Shaping a nanobody against a GST C-terminal domain-containing protein

The target, all or part of a GST C-terminal domain-containing protein from Coemansia erecta: MVARQVELRTQINDVYELALMHKIGSTEERKIVMEKFAGAARAIIRYHEKVLEANGGNGHYFGDRVTYMDIVVLAFFCALNGQIAADMPQALDFFSEQSAPLLNKVYTTTAREPALAEFVASFRK

The starting binder, a 119-residue nanobody: QVQLVESGGGLVQAGGSLRLSCAASGYTFSTYVVGWYRQAPGKERELVAGISARLGITYYADSVKGRFTISRDNAKNTVYLQMNSLKPEDTAVYYCAAYGFGFGLREYWGQGTQVTVSS

Co-folded model of the target and the binder:
Amino acid sequence: MVARQVELRTQINDVYELALMHKIGSTEERKIVMEKFAGAARAIIRYHEKVLEANGGNGHYFGDRVTYMDIVVLAFFCALNGQIAADMPQALDFFSEQSAPLLNKVYTTTAREPALAEFVASFRK
Amino acid sequence: QVQLVESGGGLVQAGGSLRLSCAASGYTFSTYVVGWYRQAPGKERELVAGISARLGITYYADSVKGRFTISRDNAKNTVYLQMNSLKPEDTAVYYCAAYGFGFGLREYWGQGTQVTVSS
Repeated sequence: MVARQVELRTQINDVYELALMHKIGSTEERKIVMEKFAGAARAIIRYHEKVLEANGGNGHYFGDRVTYMDIVVLAFFCALNGQIAADMPQALDFFSEQSAPLLNKVYTTTAREPALAEFVASFRK
Repeated sequence: QVQLVESGGGLVQAGGSLRLSCAASGYTFSTYVVGWYRQAPGKERELVAGISARLGITYYADSVKGRFTISRDNAKNTVYLQMNSLKPEDTAVYYCAAYGFGFGLREYWGQGTQVTVSS
């Protein structure tokens, strides 16, 4: 399912892009970017939550093991909780456990993986 | 590792134009957000212009709006800053910075190119 993974990854990359444009923009530009961020976040939640529900809501995008998309989401939430929230704390509200329960489950499930402990720690530097 | 090289700086008379280039090597530049910064003598580095990777969003500092244009050519793996109606106040070292989204937000800088605008 390479095409599906590219689609899912592209949506995450768009949110990263908007977060960065918010960081470097003026006050007026930040407002416009925030509205686009909200739209992008809602689109991710609608699509990714359905994909995760179709996999049984088990904390994985595919099957019952950590795969590529799980790591993508881990990295995204680490950045969201750190670098992104430092500039744009409102971003946390869009990806709350209430708004995105299955995405948060991917994050927490994948973050427990011992092989990824150093990767997770790199976001706190 | 991403390496950024700026070019196109130089000496120009007030009212003139220059086009700066920022070329990346080692990775496809098309997935990076790019910002142009400048630092004048005795001043802090300031963001001048920024361009998104995919979303068609640009940013300009108020001091350059209407005079400077940022653009990208993904086929050439290059981002440009077209600087028109140049003023002595635009004299600075200009830096490009690229922001990647691999595993975390990554920031890369070029060495800078001097722009000098004579009266």

The site is mostly helical. From the binder's CDR2, R54 forms a salt bridge with target D14, and the backbone of residues 53 to 55 hydrogen-bonds to target E17. Nonpolar binder side chains cover target L18, L20, M21 and I24, while CDR3 reaches target Y16, I71, Q83 and F119. Numbering is sequential along each chain and follows no antibody scheme.

All structures and outcomes here are computed predictions, not measurements. Each round mutates the template, the best binder so far.

Round 1 makes L55->Y in CDR2, and the predicted effect is negative. Leucine lies against target D14, E17 and L18, where a larger aromatic ring may not fit. The mutant cannot be placed reliably on the target, so its contacts are unknown.

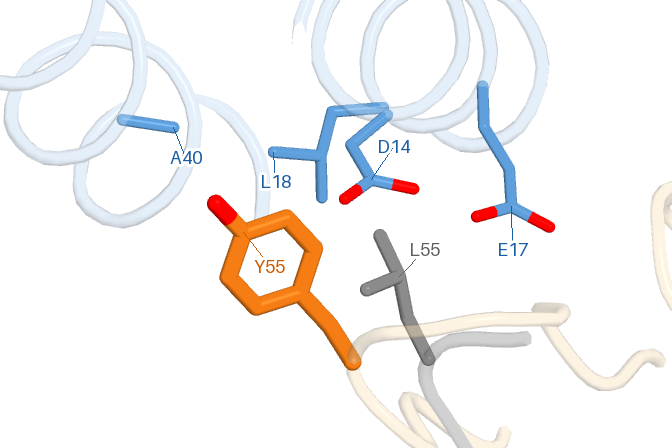
L55->Y near target D14, E17 and L18, with the old side chain gray, the new one orange and target residues blue. Throughout, dashed lines are the polar contacts of just the one model drawn; only those that persist from model to model count as bonds in the text.

Round 2 tries Y99->D in CDR3, which is expected to give a weaker binder. Tyrosine rests on target L20, and the aspartate variant has no dependable pose. A short, charged side chain is probably a poor partner for that leucine.

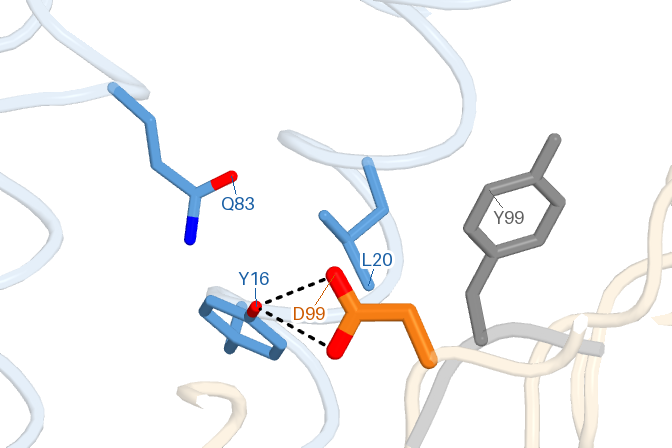
Y99->D with target Y16, L20 and Q83.

In round 3, F103->L in CDR3 leaves predicted binding about the same. Leucine keeps the ring's contacts with target I71 and F119 and adds V72, suggesting that this nonpolar patch does not require an aromatic partner. The template keeps F103.

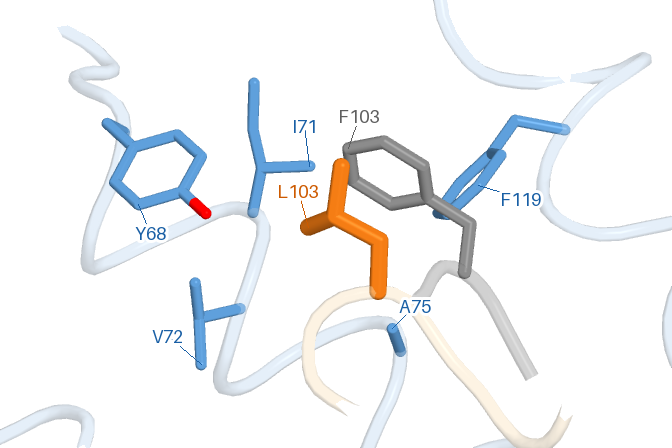
F103->L with target I71, V72 and F119.

Round 4 makes F101->N in CDR3, and the predicted effect is neutral. Phenylalanine lies on target Y16 and E17, whereas asparagine only grazes N13 and Y16. The ring seems to contribute little in this arrangement, and the template is unchanged.

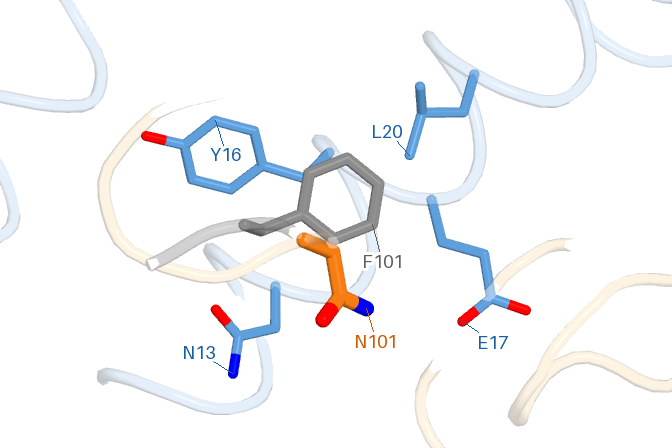
F101->N beside target N13, Y16 and E17.

With G104->E in CDR3, round 5 is expected to yield a weaker binder. Glycine just brushes target Q83 and F123, and the mutant's placement is uncertain. The loop may need glycine's flexibility or lack room for a charged side chain.

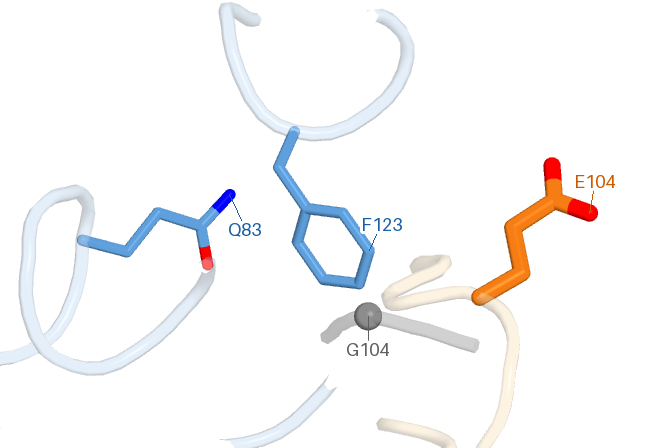
G104->E near target Q83 and F123.

Round 6 brings S52->Y to CDR2, with a negative predicted effect. Serine sits against target E17 and M21, beside the hydrogen-bonded backbone. Tyrosine plausibly crowds this close approach, though there is no reliable model to show it.

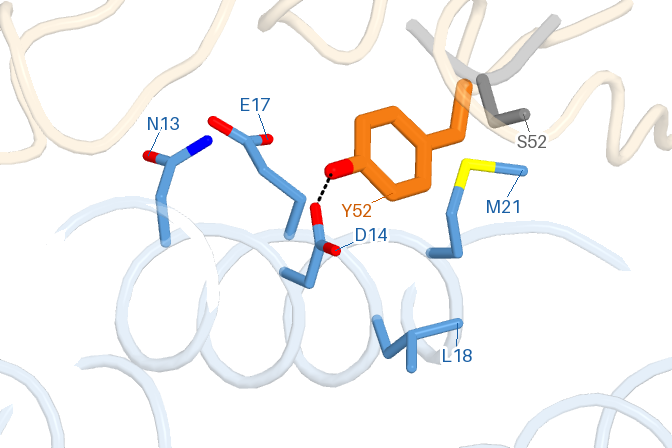
S52->Y with target E17, L18 and M21.

Round 7 tests L55->S, and the variant is expected to be a weaker binder. It has no trustworthy pose, but serine offers little to replace leucine's packing on target D14, E17 and L18. Together with round 1, this suggests a preference for a medium-sized nonpolar side chain.

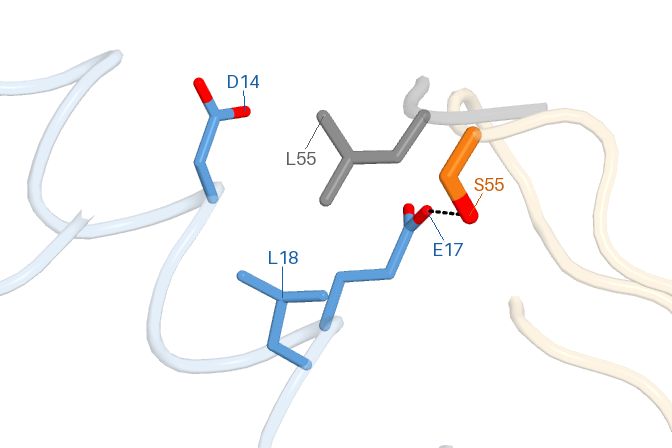
L55->S beside target D14, E17 and L18.

Round 8 makes G102->L in CDR3, and the predicted effect is positive. Glycine only skims target R9, while leucine also makes glancing contact with Y68 and V72. A little added nonpolar contact may help, though such light touches hardly explain the gain. L102 enters the template.

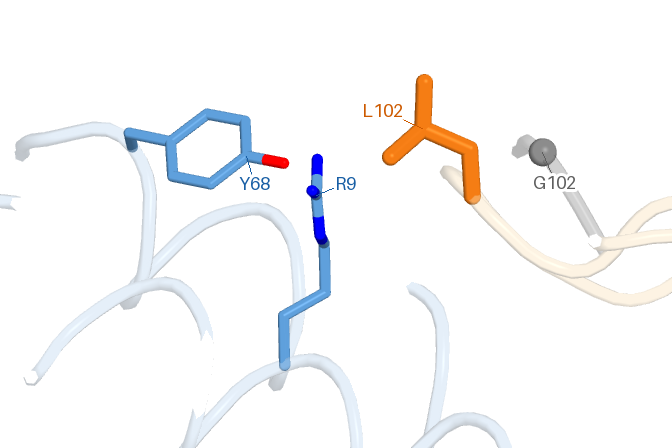
G102->L near target R9 and Y68.

In round 9, Y32->Q in CDR1 is expected to give a much weaker binder. Tyrosine has no consistent target contact here and the mutant cannot be placed with confidence, so contacts do not explain the loss. The ring might support the binder's own loops.

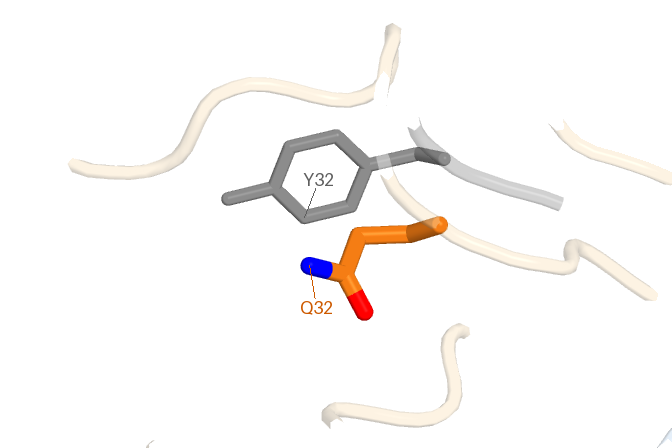
Y32->Q, with no target residue close enough to draw.

Round 10 pairs F101->Y with F103->P, and the result is expected to be a stronger binder. Position 101 moves from target Y16, E17 and L20 to N13. Proline at 103 keeps target Y68 and I71 while trading F119 for V72, and binder V33 gains contact with target M21. Proline restricts the backbone and may reshape CDR3, but neither mutation can be credited alone. Both join the template.

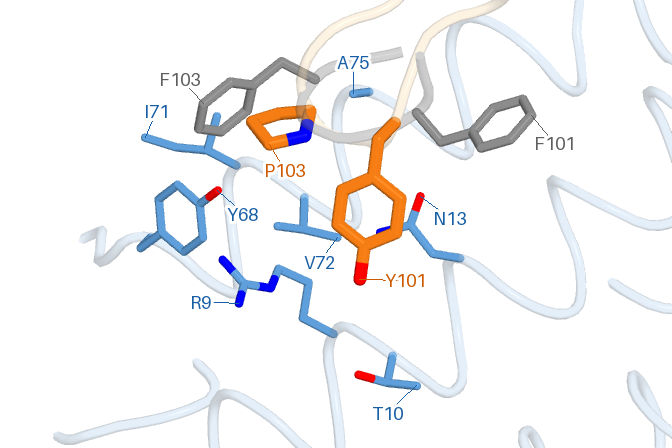
F101->Y and F103->P with target N13, Y68, I71 and V72.

Round 11 combines A53->Y and L55->N, and the predicted effect is strongly negative. Both original residues hydrogen-bond to target E17 through their backbone, and the leucine also covers target D14 and L18. No convincing pose emerges. Losing leucine fits the earlier results at 55, but the bulky tyrosine could contribute too.

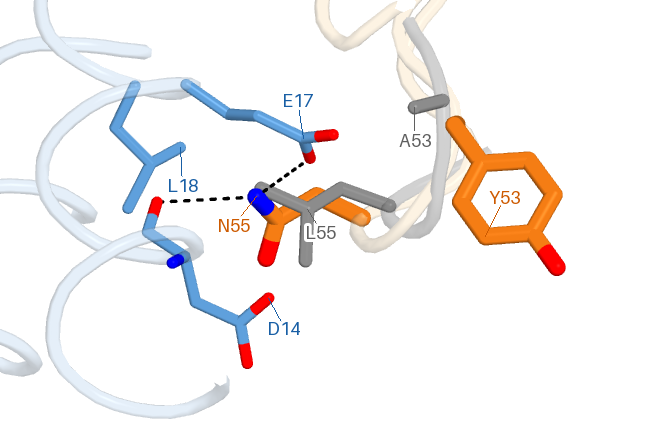
A53->Y and L55->N near target D14, E17 and L18.

Round 12 makes S52->E, Y101->F and L102->V, which together are expected to give a far weaker binder. In the template, S52 hydrogen-bonds to target E17 and Y101 touches target N13. Binder L102 makes a backbone hydrogen bond to target N13 and also lies against Y16, A75 and F76. The mutant's contacts are uncertain. Repulsion between the new glutamate and target E17 is plausible, but the three changes cannot be separated.

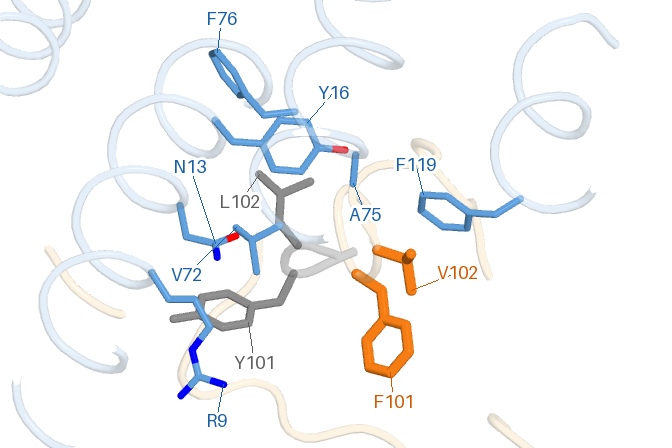
Y101->F and L102->V, laid onto the earlier design's pose, with target N13, Y16, A75 and F76.

Round 13 applies L102->G, and the predicted effect is strongly positive. Position 102 gives up target N13, Y16, A75 and F76 for a backbone hydrogen bond to Q83. Binder Y101 leaves target N13 for A19 and L20, and binder Y99 gains target K23. Glycine probably lets the loop settle differently. This reverses round 8, but now alongside Y101 and P103, showing how a residue's value can depend on its neighbors. G102 returns to the template.

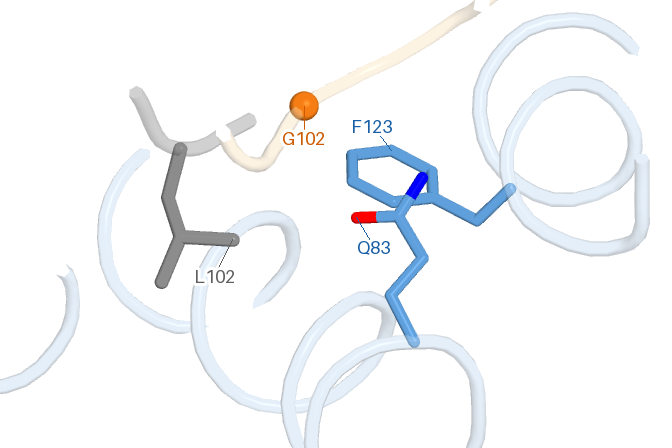
L102->G with target Q83 and F123, the earlier binder laid onto the variant's pose.

In round 14, I57->T in CDR2 is expected to produce a much weaker binder. Both side chains touch target M21, so the contacts leave the drop unexplained. The smaller, more polar threonine may cover methionine less well.

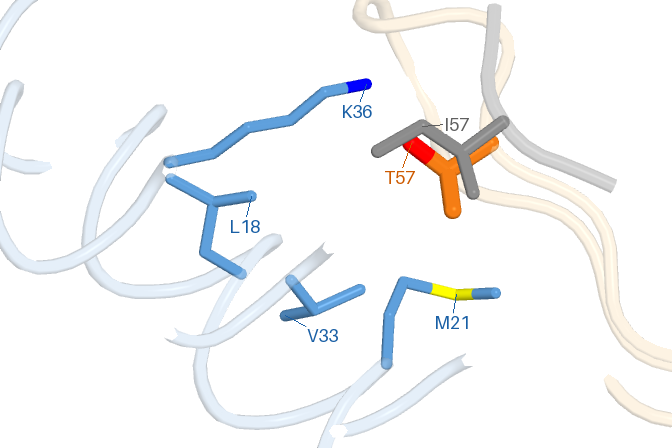
I57->T near target L18, M21 and K36.

Round 15 tries Y101->H, with a large negative predicted effect. Tyrosine now nestles among target Y16, A19, L20, Q83, I84 and D87, and hydrogen-bonds to D87. Histidine reaches only target N13 and Y16. Binder Y99 also loses target L20, and binder V33 replaces L47 against target I24. Histidine is probably too short and polar to fill tyrosine's place. The contrast with round 4 suggests that position 101 matters much more once the loop has shifted.

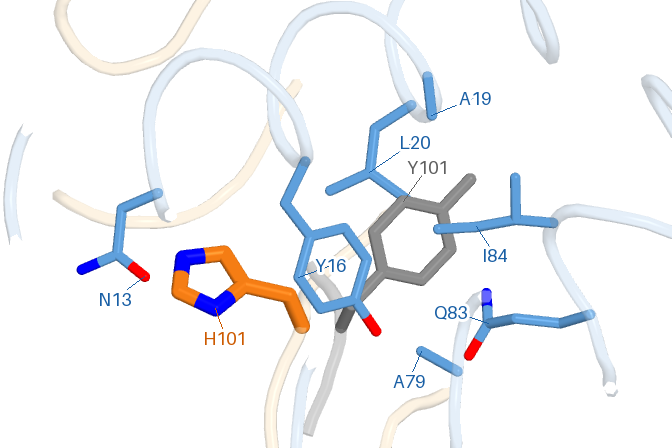
Y101->H with target N13, Y16, A19, L20 and Q83.

Round 16 combines A53->L, G100->R and R106->L, and the variant is expected to be a stronger binder. Position 53 loses its backbone hydrogen bond to target E17 and now only grazes it. R100, like the glycine before it, scarcely meets target L20, while L106 turns a faint contact with target Q83 into packing. Binder Y32 gains a hydrogen bond to target N13 and packs against N13 and Y16. These additions may outweigh the lost bond, though no single mutation can take the credit. All three are kept.

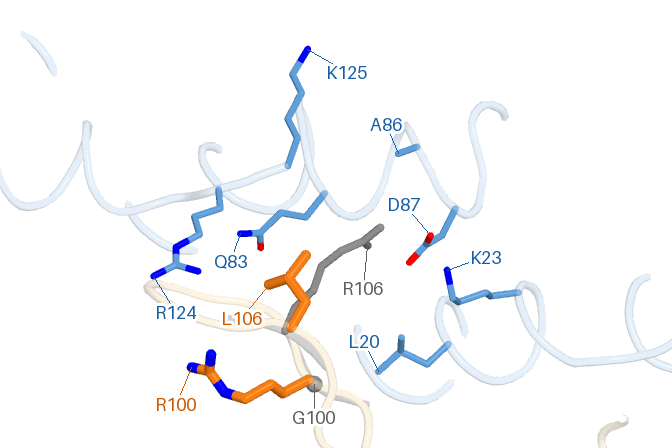
G100->R and R106->L with target L20, K23, Q83 and D87.

The round 16 design is the best overall. It carries A53->L, G100->R, F101->Y, F103->P and R106->L, has a confidently modelled interface, and is expected to be a far stronger binder than the start.

Its sequence: QVQLVESGGGLVQAGGSLRLSCAASGYTFSTYVVGWYRQAPGKERELVAGISLRLGITYYADSVKGRFTISRDNAKNTVYLQMNSLKPEDTAVYYCAAYRYGPGLLEYWGQGTQVTVSS

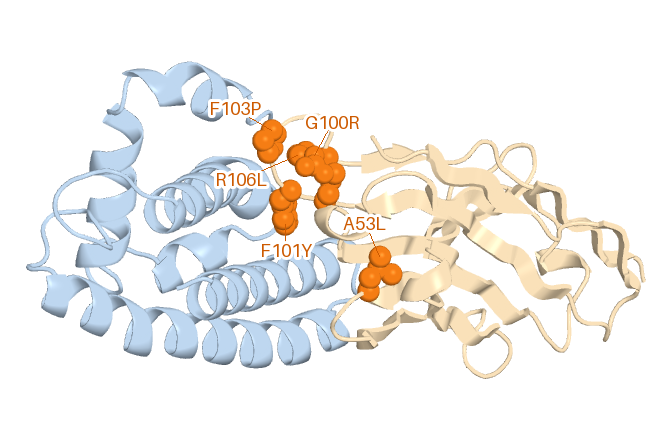
The final complex, with the target pale blue, the binder pale orange and side chains that differ from the start as orange spheres.

The predictions favor a binder that holds this target with both CDR2 and CDR3. In CDR2, that means a small hydrogen-bonding S52 and the loop backbone against target E17, a positive R54 opposite target D14, and aliphatic side chains at 55 and 57. In CDR3, it means an aromatic Y99 on target L20 and K23, and a tyrosine at 101 that covers nonpolar surface while reaching target D87. Glycine is favored at 102 when flanked by Y101 and P103, where its backbone bonds to target Q83. Binder P103 rests on target F123, G104 bonds to the backbone of target S122, and L106 lies against target Q83. In CDR1, Y32 supplies a ring and a hydrogen bond at target N13.

The predictions disfavor bulk at 52, an aromatic or small polar residue at 55, acidic side chains at 99 or 104, and smaller, more polar replacements for Y32, I57 or the settled Y101.